# Side-chain swaps in a minibinder against a restriction-modification specificity protein

The target is a type I restriction modification DNA specificity domain-containing protein from Bacillota.

Target sequence: MGKFSESYSGGTPSVRNIDYYGGNIPFIRSAEINANSTELFLTEEGIVNSSAKMVQRGDILYALYGATSGEVGISRINGAINQAILAIKLNENKDDSMFLMQWLQKQKAQIINTFIQGGQGNLSGQIVKNLIVSRPCIEEQKQIGAFFNQLNNTITVNEHKLFNSILSR

Starting binder: MTDEEALKELKKAFGDLDGGEDAPKADYSEEELQRLADRVFERFGNNKEKVISVIFDLIDEFQRRRR

Predicted complex (target, then binder):
């Protein structure tokens, strides 16, 4: 039972400075946490001169703001994150990323009902950092995570079959 | 197969957190996990939220029962 080891949110380089944008660093926004690509890119200068923070493929990304608040995924890319995203770094010897990502998905409604009032839908990084996770040992987490991977794949395959069946007439 | 039968299979796969007599420690291969996932999908369809809830409820129950 415990909290996450390390987390941080990012930032947005000044949009008035064209030299901060258009480079080779994907700039991940809340709607893109599960994406293979991003609409915007940053330069190294944009990173150095802002609060933008780097994340790696495999990091858990948690959306804090707006209509996507409470959405969670495992990053498919290396890139930078804006202020609306919390990156959660796991100790791979103690934590399985798929297990914890699925736990966060399960908790979305409870977290939102507990911590968000009115229509804003904003969470703080501190709220997410203070969540208490009931964890089995790492070996069991990995087995549960592997099951979730297989279940997600089975669901995806069957959704493709249904979609293709509807379209092929 | 009933929901109760599907829940029992999930318990066998993931429920030996306290060394209970009903479920040996889980040591499932990738193929066994895929077959379990197929059976779970057959029963619950796209209702992954119910499956996730059951698994985490089992974990919480076993953690509370540890002495």
């Amino acid at each position: 039972m415990g909290k996450f080891s390390e987390s941080y949110s990012g930032g947005t380089p000044s949009v008035r400075n064209i030299d901060y944008y258009g480079g080779n660093i994907p700039f991940i926004r809340s709607a893109e946490i599960n994406a293979n690509s991003t609409e915007l890119f940053l330069t190294e200068e944009g990173i150095v001169n802002s609060s933008a923070k780097m994340v790696q493929r495999g990091d858990i990304l948690y959306a804090l703001y707006g209509a996507t608040s409470g959405e969670v995924g495992i990053s498919r890319i290396n890139g930078a994150i804006n202020q609306a995203i919390l990156a959660i770094k796991l100790n791979e010897n103690k934590d399985d990323s798929m297990f914890l990502m699925q736990w966060l998905q399960k908790q979305k409604a409870q977290i939102i009902n507990t911590f968000i009032q009115g229509g804003q839908g904003n969470l703080s990084g501190q709220i997410v950092k203070n969540l208490i996770v009931s964890r089995p040992c790492i070996e069991e987490q990995k087995q549960i995570g592997a099951f979730f991977n297989q279940l997600n794949n089975t669901i995806t395959v069957n959704e493709h079959k249904l979609f293709n069946s509807i379209l092929s007439r | 197969m009933t929901d109760e039968e599907a829940l029992k299979e999930l318990k066998k796969a993931f429920g030996d957190l306290d060394g209970g007599e009903d479920a040996p420690k889980a040591d499932y291969s990738e193929e066994e996990l895929q077959r379990l996932a197929d059976r779970v999908f057959e029963r619950f369809g796209n209702n992954k939220e119910k499956v996730i809830s059951v698994i985490f409820d089992l974990i919480d129950e076993f953690q509370r029962r540890r002495r």

All structures and binding effects here are computed, not measured, and may be mistaken.

## The edges of the interface

The predicted binding change for A13E+L17A is a decrease from the baseline, meaning the best design so far, here the starting binder. Before the swaps, binder A13 in helix 1 grazes target Q143, and L17 in the following loop rests on target E140. The mutant cannot be placed reliably on the target. Shortening the leucine or adding an acid near an acidic patch could each be responsible.

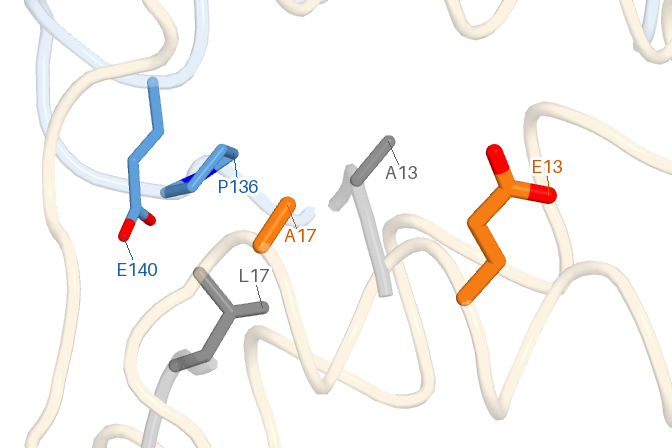
L17A and A13E are overlaid on the earlier pose near target P136 and E140, with old side chains gray, new ones orange and target residues blue. The close-ups each come from a single predicted structure, whose polar contacts are dashed; the text follows the consensus of the predictions, so the two can differ.

The N46F+Q63D mutant's predicted affinity decreases. Binder N46, in a loop, only brushes target I155 and E159, as binder Q63 in helix 3 does target S134, R135 and P136. No dependable complex emerges, and such light contacts do little to explain the loss.

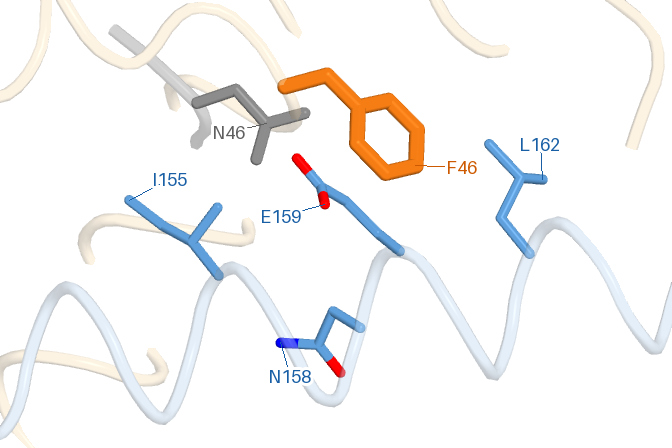
N46F is shown beside target I155, N158, E159 and L162.

## The face around target F147

The F14Y+F56Y mutant is predicted to engage the target far less strongly than the baseline. Binder loop residue F14 lies against target Q143, I144 and F147, while F56 in binder helix 3 nestles among target F99, Q102, W103, K106 and F148. Each swap adds only a hydroxyl, yet the binding mode becomes uncertain. At least one site probably lacks the room or hydrogen-bond partner that a buried hydroxyl needs.

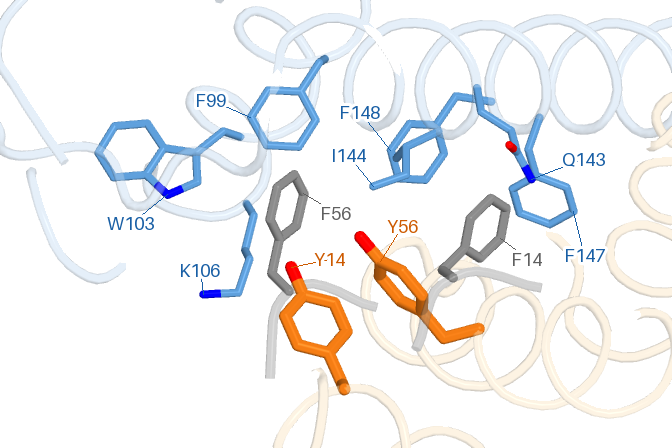
F56Y and F14Y are overlaid on the earlier pose among target F99, W103, I144, F147 and F148.

Against the target, L10A+L33V is expected to perform worse than the baseline. Binder L10 in helix 1 meets target F147, and binder L33 in helix 2 meets target A146. The mutant has no trustworthy placement, perhaps because shorter side chains leave gaps in the nonpolar packing.

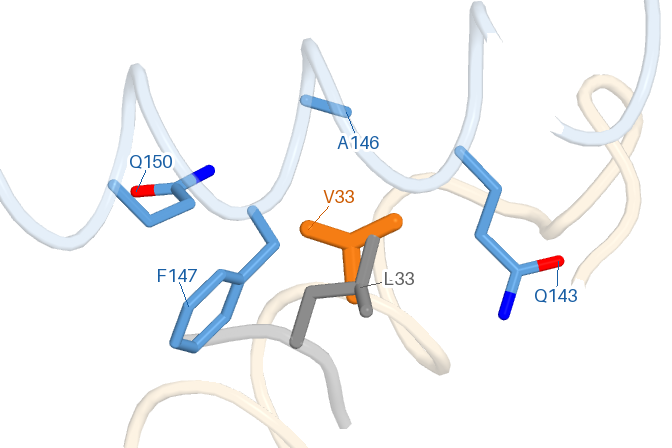
L33V is overlaid on the earlier pose near target A146, F147 and Q150.

For L33V+A37S, the computed change in binding is a decrease. Binder A37 in helix 2 fits against target F147, Q150 and L151, a largely nonpolar spot that may disfavor serine. The model finds no convincing complex, and with L33V present again, neither swap can be blamed alone.

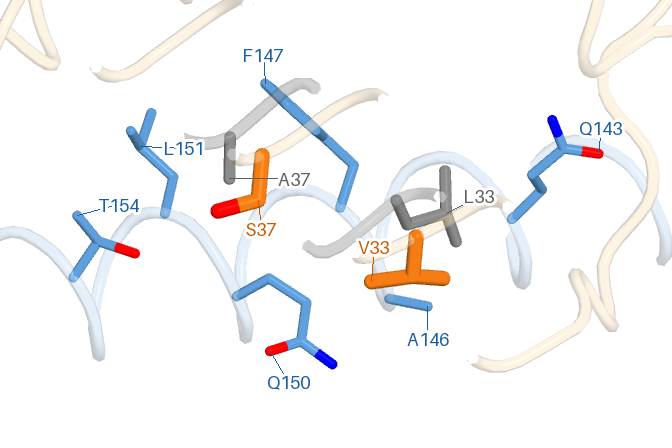
A37S and L33V are overlaid on the earlier pose by target A146, F147, Q150 and L151.

The modelled affinity of F14R+I59T falls. Binder I59 in helix 3 sits on target F99, P136 and I144, sharing that last partner with binder F14. The new contacts cannot be read with confidence, but a charge and a small polar group seem poor replacements for this hydrophobic cover.

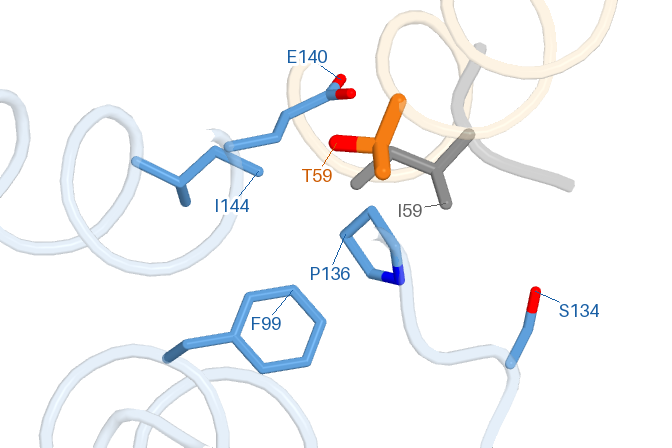
I59T is shown with target F99, P136 and I144.

K48V+V51E is predicted to hold the target less strongly than the baseline does. In binder helix 3, K48 lies along target L151 and I155 and hydrogen-bonds to target N152, while V51 touches target F147. The mutant's position is unresolved. Valine cannot make lysine's hydrogen bond, and glutamate would probably bury a charge beside an aromatic ring.

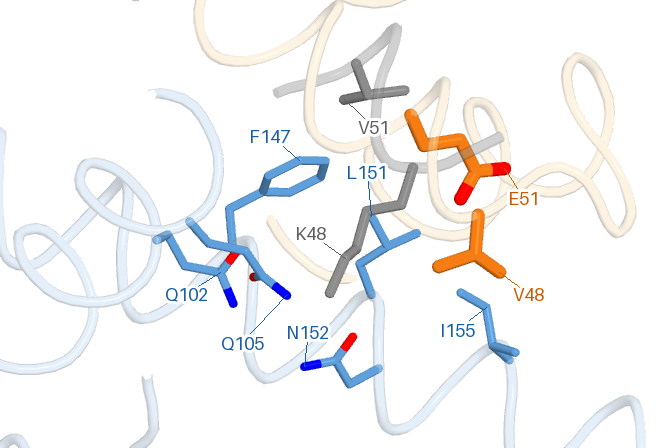
K48V and V51E are shown near target F147, L151, N152 and I155.

## Beside target K106 and F148

Y28I+I52M performs on par with the baseline in the prediction and is not kept. In the binder loop, I28 settles on target Q143, which tyrosine only skimmed. In helix 3, binder M52 retains isoleucine's partners, target K106 and F148. Binder L17 also reaches target I144, and binder K48 gains hydrogen bonds to target Q102 and Q105, so added contacts need not improve a design.

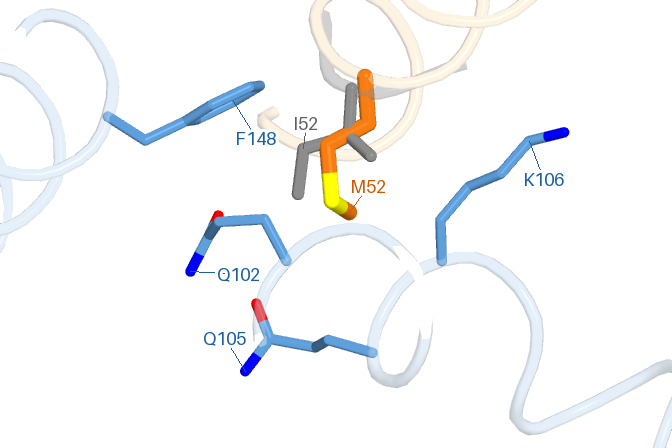
I52M is shown with target Q102, Q105, K106 and F148.

The predicted binding change for D16A+I52V is an increase, and this mutant becomes the baseline. Binder loop position 16 has no persistent target contact before or after, and binder V52 still meets target K106 and F148, so the contacts leave the gain unexplained. Valine may fit more comfortably, or removing an acid may help a loop that passes target E140.

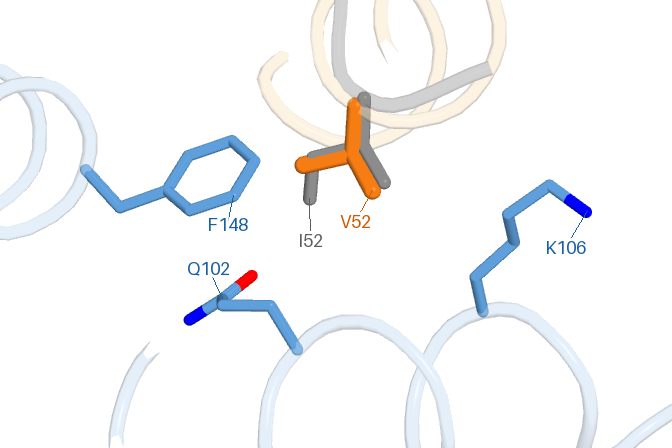
I52V is shown with target Q102, K106 and F148.

## The flanks of the hydrophobic face

The L17F+L33F mutant's predicted affinity drops sharply. The binder's leucines rest on target E140 and A146, respectively, and with phenylalanines there is no credible bound arrangement. Position 33 has now appeared in losing mutants with both smaller and larger side chains, suggesting a need for leucine's shape, though it never changes alone.

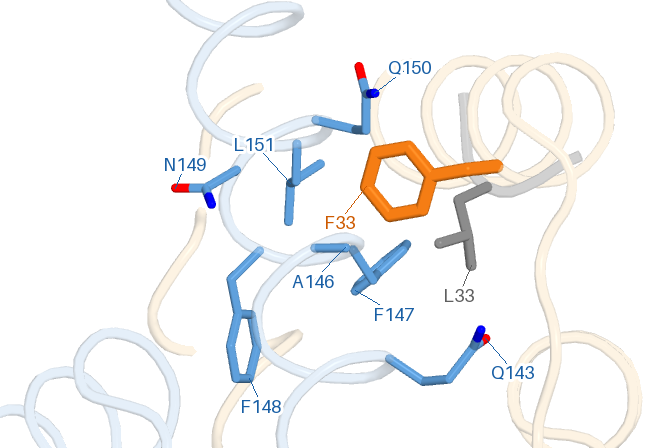
L33F is overlaid on the earlier pose near target A146, F147 and Q150.

F41D+K48R is expected to engage the target far less strongly than the baseline. Binder F41 in helix 2 covers target T154, I155 and N158, and binder K48 also leans on target I155. The mutant cannot be positioned with confidence. Aspartate plausibly strips away nonpolar cover, while arginine's broader tip may not fit where lysine's does.

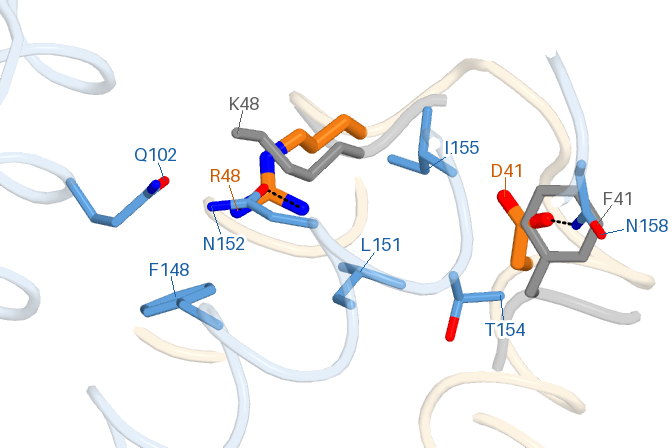
K48R and F41D are shown among target L151, N152, T154, I155 and N158.

Against the target, D27E+N46Q is predicted to fare worse than the baseline. Both binder loop residues grow by a methylene and keep their glancing contacts, E27 with target Q143 and Q46 with target I155 and E159. The backbone of binder A26 even gains a hydrogen bond to target Q143. These contacts do not account for the decline.

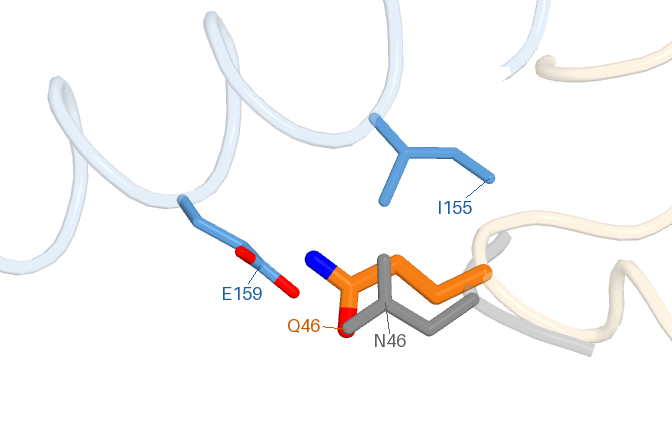
N46Q is shown beside target I155 and E159.

For L17E+Q63Y, the computed effect on binding is a decrease. Binder Y63 turns a faint contact into packing against target R135 and P136, with a hydrogen bond to the former's backbone. However, binder E17 loses leucine's hold on target E140, and binder L10 leaves target F147. The lost packing, perhaps with repulsion between the glutamates, may outweigh what tyrosine adds.

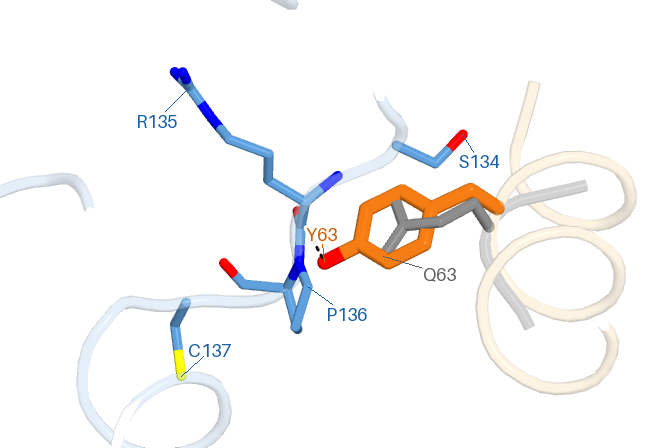
Q63Y is shown with target S134, R135, P136 and C137.

## Along binder helices 2 and 3

The modelled affinity of D38H+I55F declines. In binder helix 2, H38 rests on target T154, to which aspartate was hydrogen-bonded. In helix 3, binder F55 keeps target F147 and F148 and adds target I144, which binder F14 loses. Hydrogen bonds also vanish between binder Q34 and target T154, and between the binder's Y28 backbone and target Q143. The larger residues may be displacing useful neighbors.

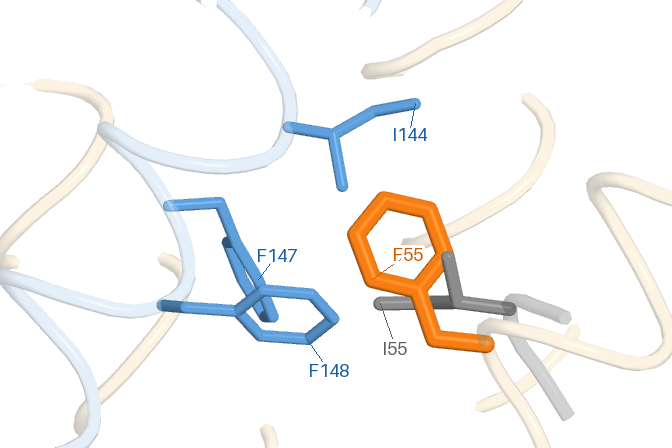
I55F is shown against target I144, F147 and F148.

L17E+A37V is predicted to bind less strongly than the baseline. Binder E17 again lacks a stable partner. Binder V37 extends alanine's contacts to target T154, and binder L33 and Q34 gain contacts around target Q150. Yet binder D38 loses its hydrogen bond to target T154, binder F41 leaves target N158, and the binder's Y28 backbone releases target Q143. Valine may shift helix 2, though L17E could explain the loss by itself.

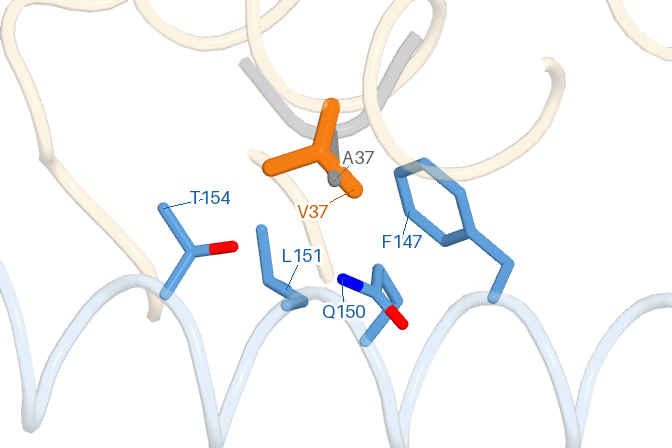
A37V is shown with target F147, Q150, L151 and T154.

F41Y+N46D is expected to perform about as well as the baseline, which stays unchanged. Binder Y41 preserves the packing on target T154, I155 and N158, while binder D46 still grazes target I155 but no longer target E159. Set beside the mutant containing F41D, this suggests that the ring matters here and that a hydroxyl is tolerated.

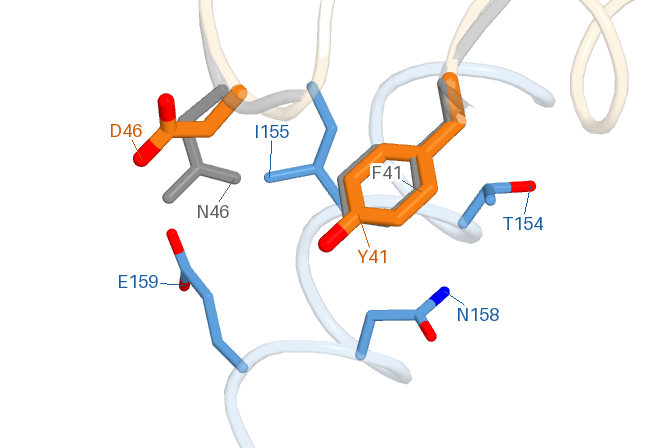
F41Y and N46D are shown near target T154, I155, N158 and E159.

The predicted binding change for L17S+I55L is a decrease. Binder L55 keeps isoleucine's partners, target F147 and F148, and binder L33 picks up target Q143, but binder S17 lets go of target E140. Every replacement of L17 accompanies a loss, which points toward that swap without clearing I55L.

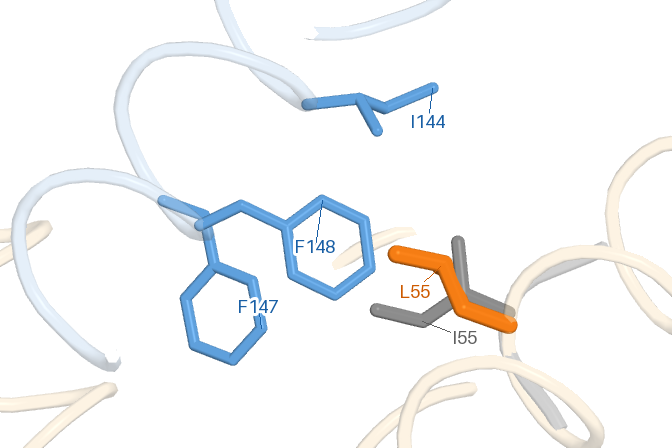
I55L is shown against target I144, F147 and F148.

## The loop after binder helix 1

The G15P+A23P mutant's predicted affinity increases greatly, making it the new baseline. Neither original binder residue touches the target consistently. Now binder P15 brushes target E140, and binder P23 rests on target E139. Binder A16, carried forward from earlier, settles onto target P136 and E140, and binder Q34 hydrogen-bonds to the backbone of target Q150.

In exchange, the binder's Y28 backbone loses its bond to target Q143, binder F41 leaves target N158, and binder I59 leaves target I144. Proline restricts backbone motion, so the swaps may hold the loop in a shape that suits the target. Their separate contributions are unknown.

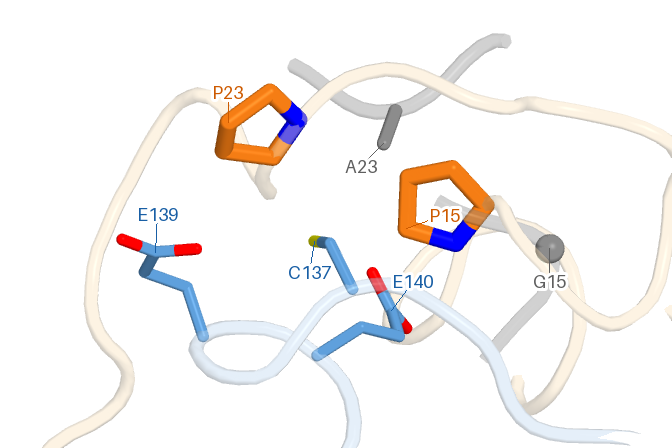
A23P and G15P are shown near target C137, E139 and E140, with the old binder overlaid on the new pose.

## The whole interface

The best design is G15P+D16A+A23P+I52V, predicted to bind far better than the start and modelled with a confident interface.

Final binder: MTDEEALKELKKAFPALDGGEDPPKADYSEEELQRLADRVFERFGNNKEKVVSVIFDLIDEFQRRRR

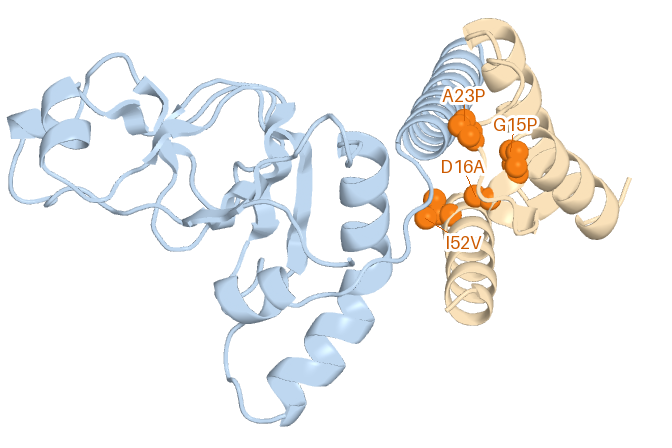
The final complex shows the target in pale blue and the binder in pale orange, with side chains changed from the start as orange spheres.

The predictions favor a close-fitting hydrophobic face. Binder L10, F14, L36, A37, V40, V51 and I55 surround target F147, with binder L33 alongside, while binder V52, F56 and I59 cover the region around target F99 and F148. The favored binder keeps phenylalanine at 14 and 56, leucine at 17 and 33, and alanine at 37. Position 41 accepts phenylalanine or tyrosine, and 52 accepts several nonpolar side chains. At the rim, binder Q34 and D38 hydrogen-bond to target T154, binder K48 to target N152 and binder D60 to target S134, while binder D57 forms a salt bridge with target K106.

Opposite target E139 and E140, the predictions favor a less acidic, presumably stiffer binder loop, with prolines at 15 and 23 and alanine at 16. They disfavor mutants that put charges or small polar groups into the hydrophobic face, or that markedly shrink or enlarge its side chains. Because the swaps come in pairs, each preference at a single position remains an inference.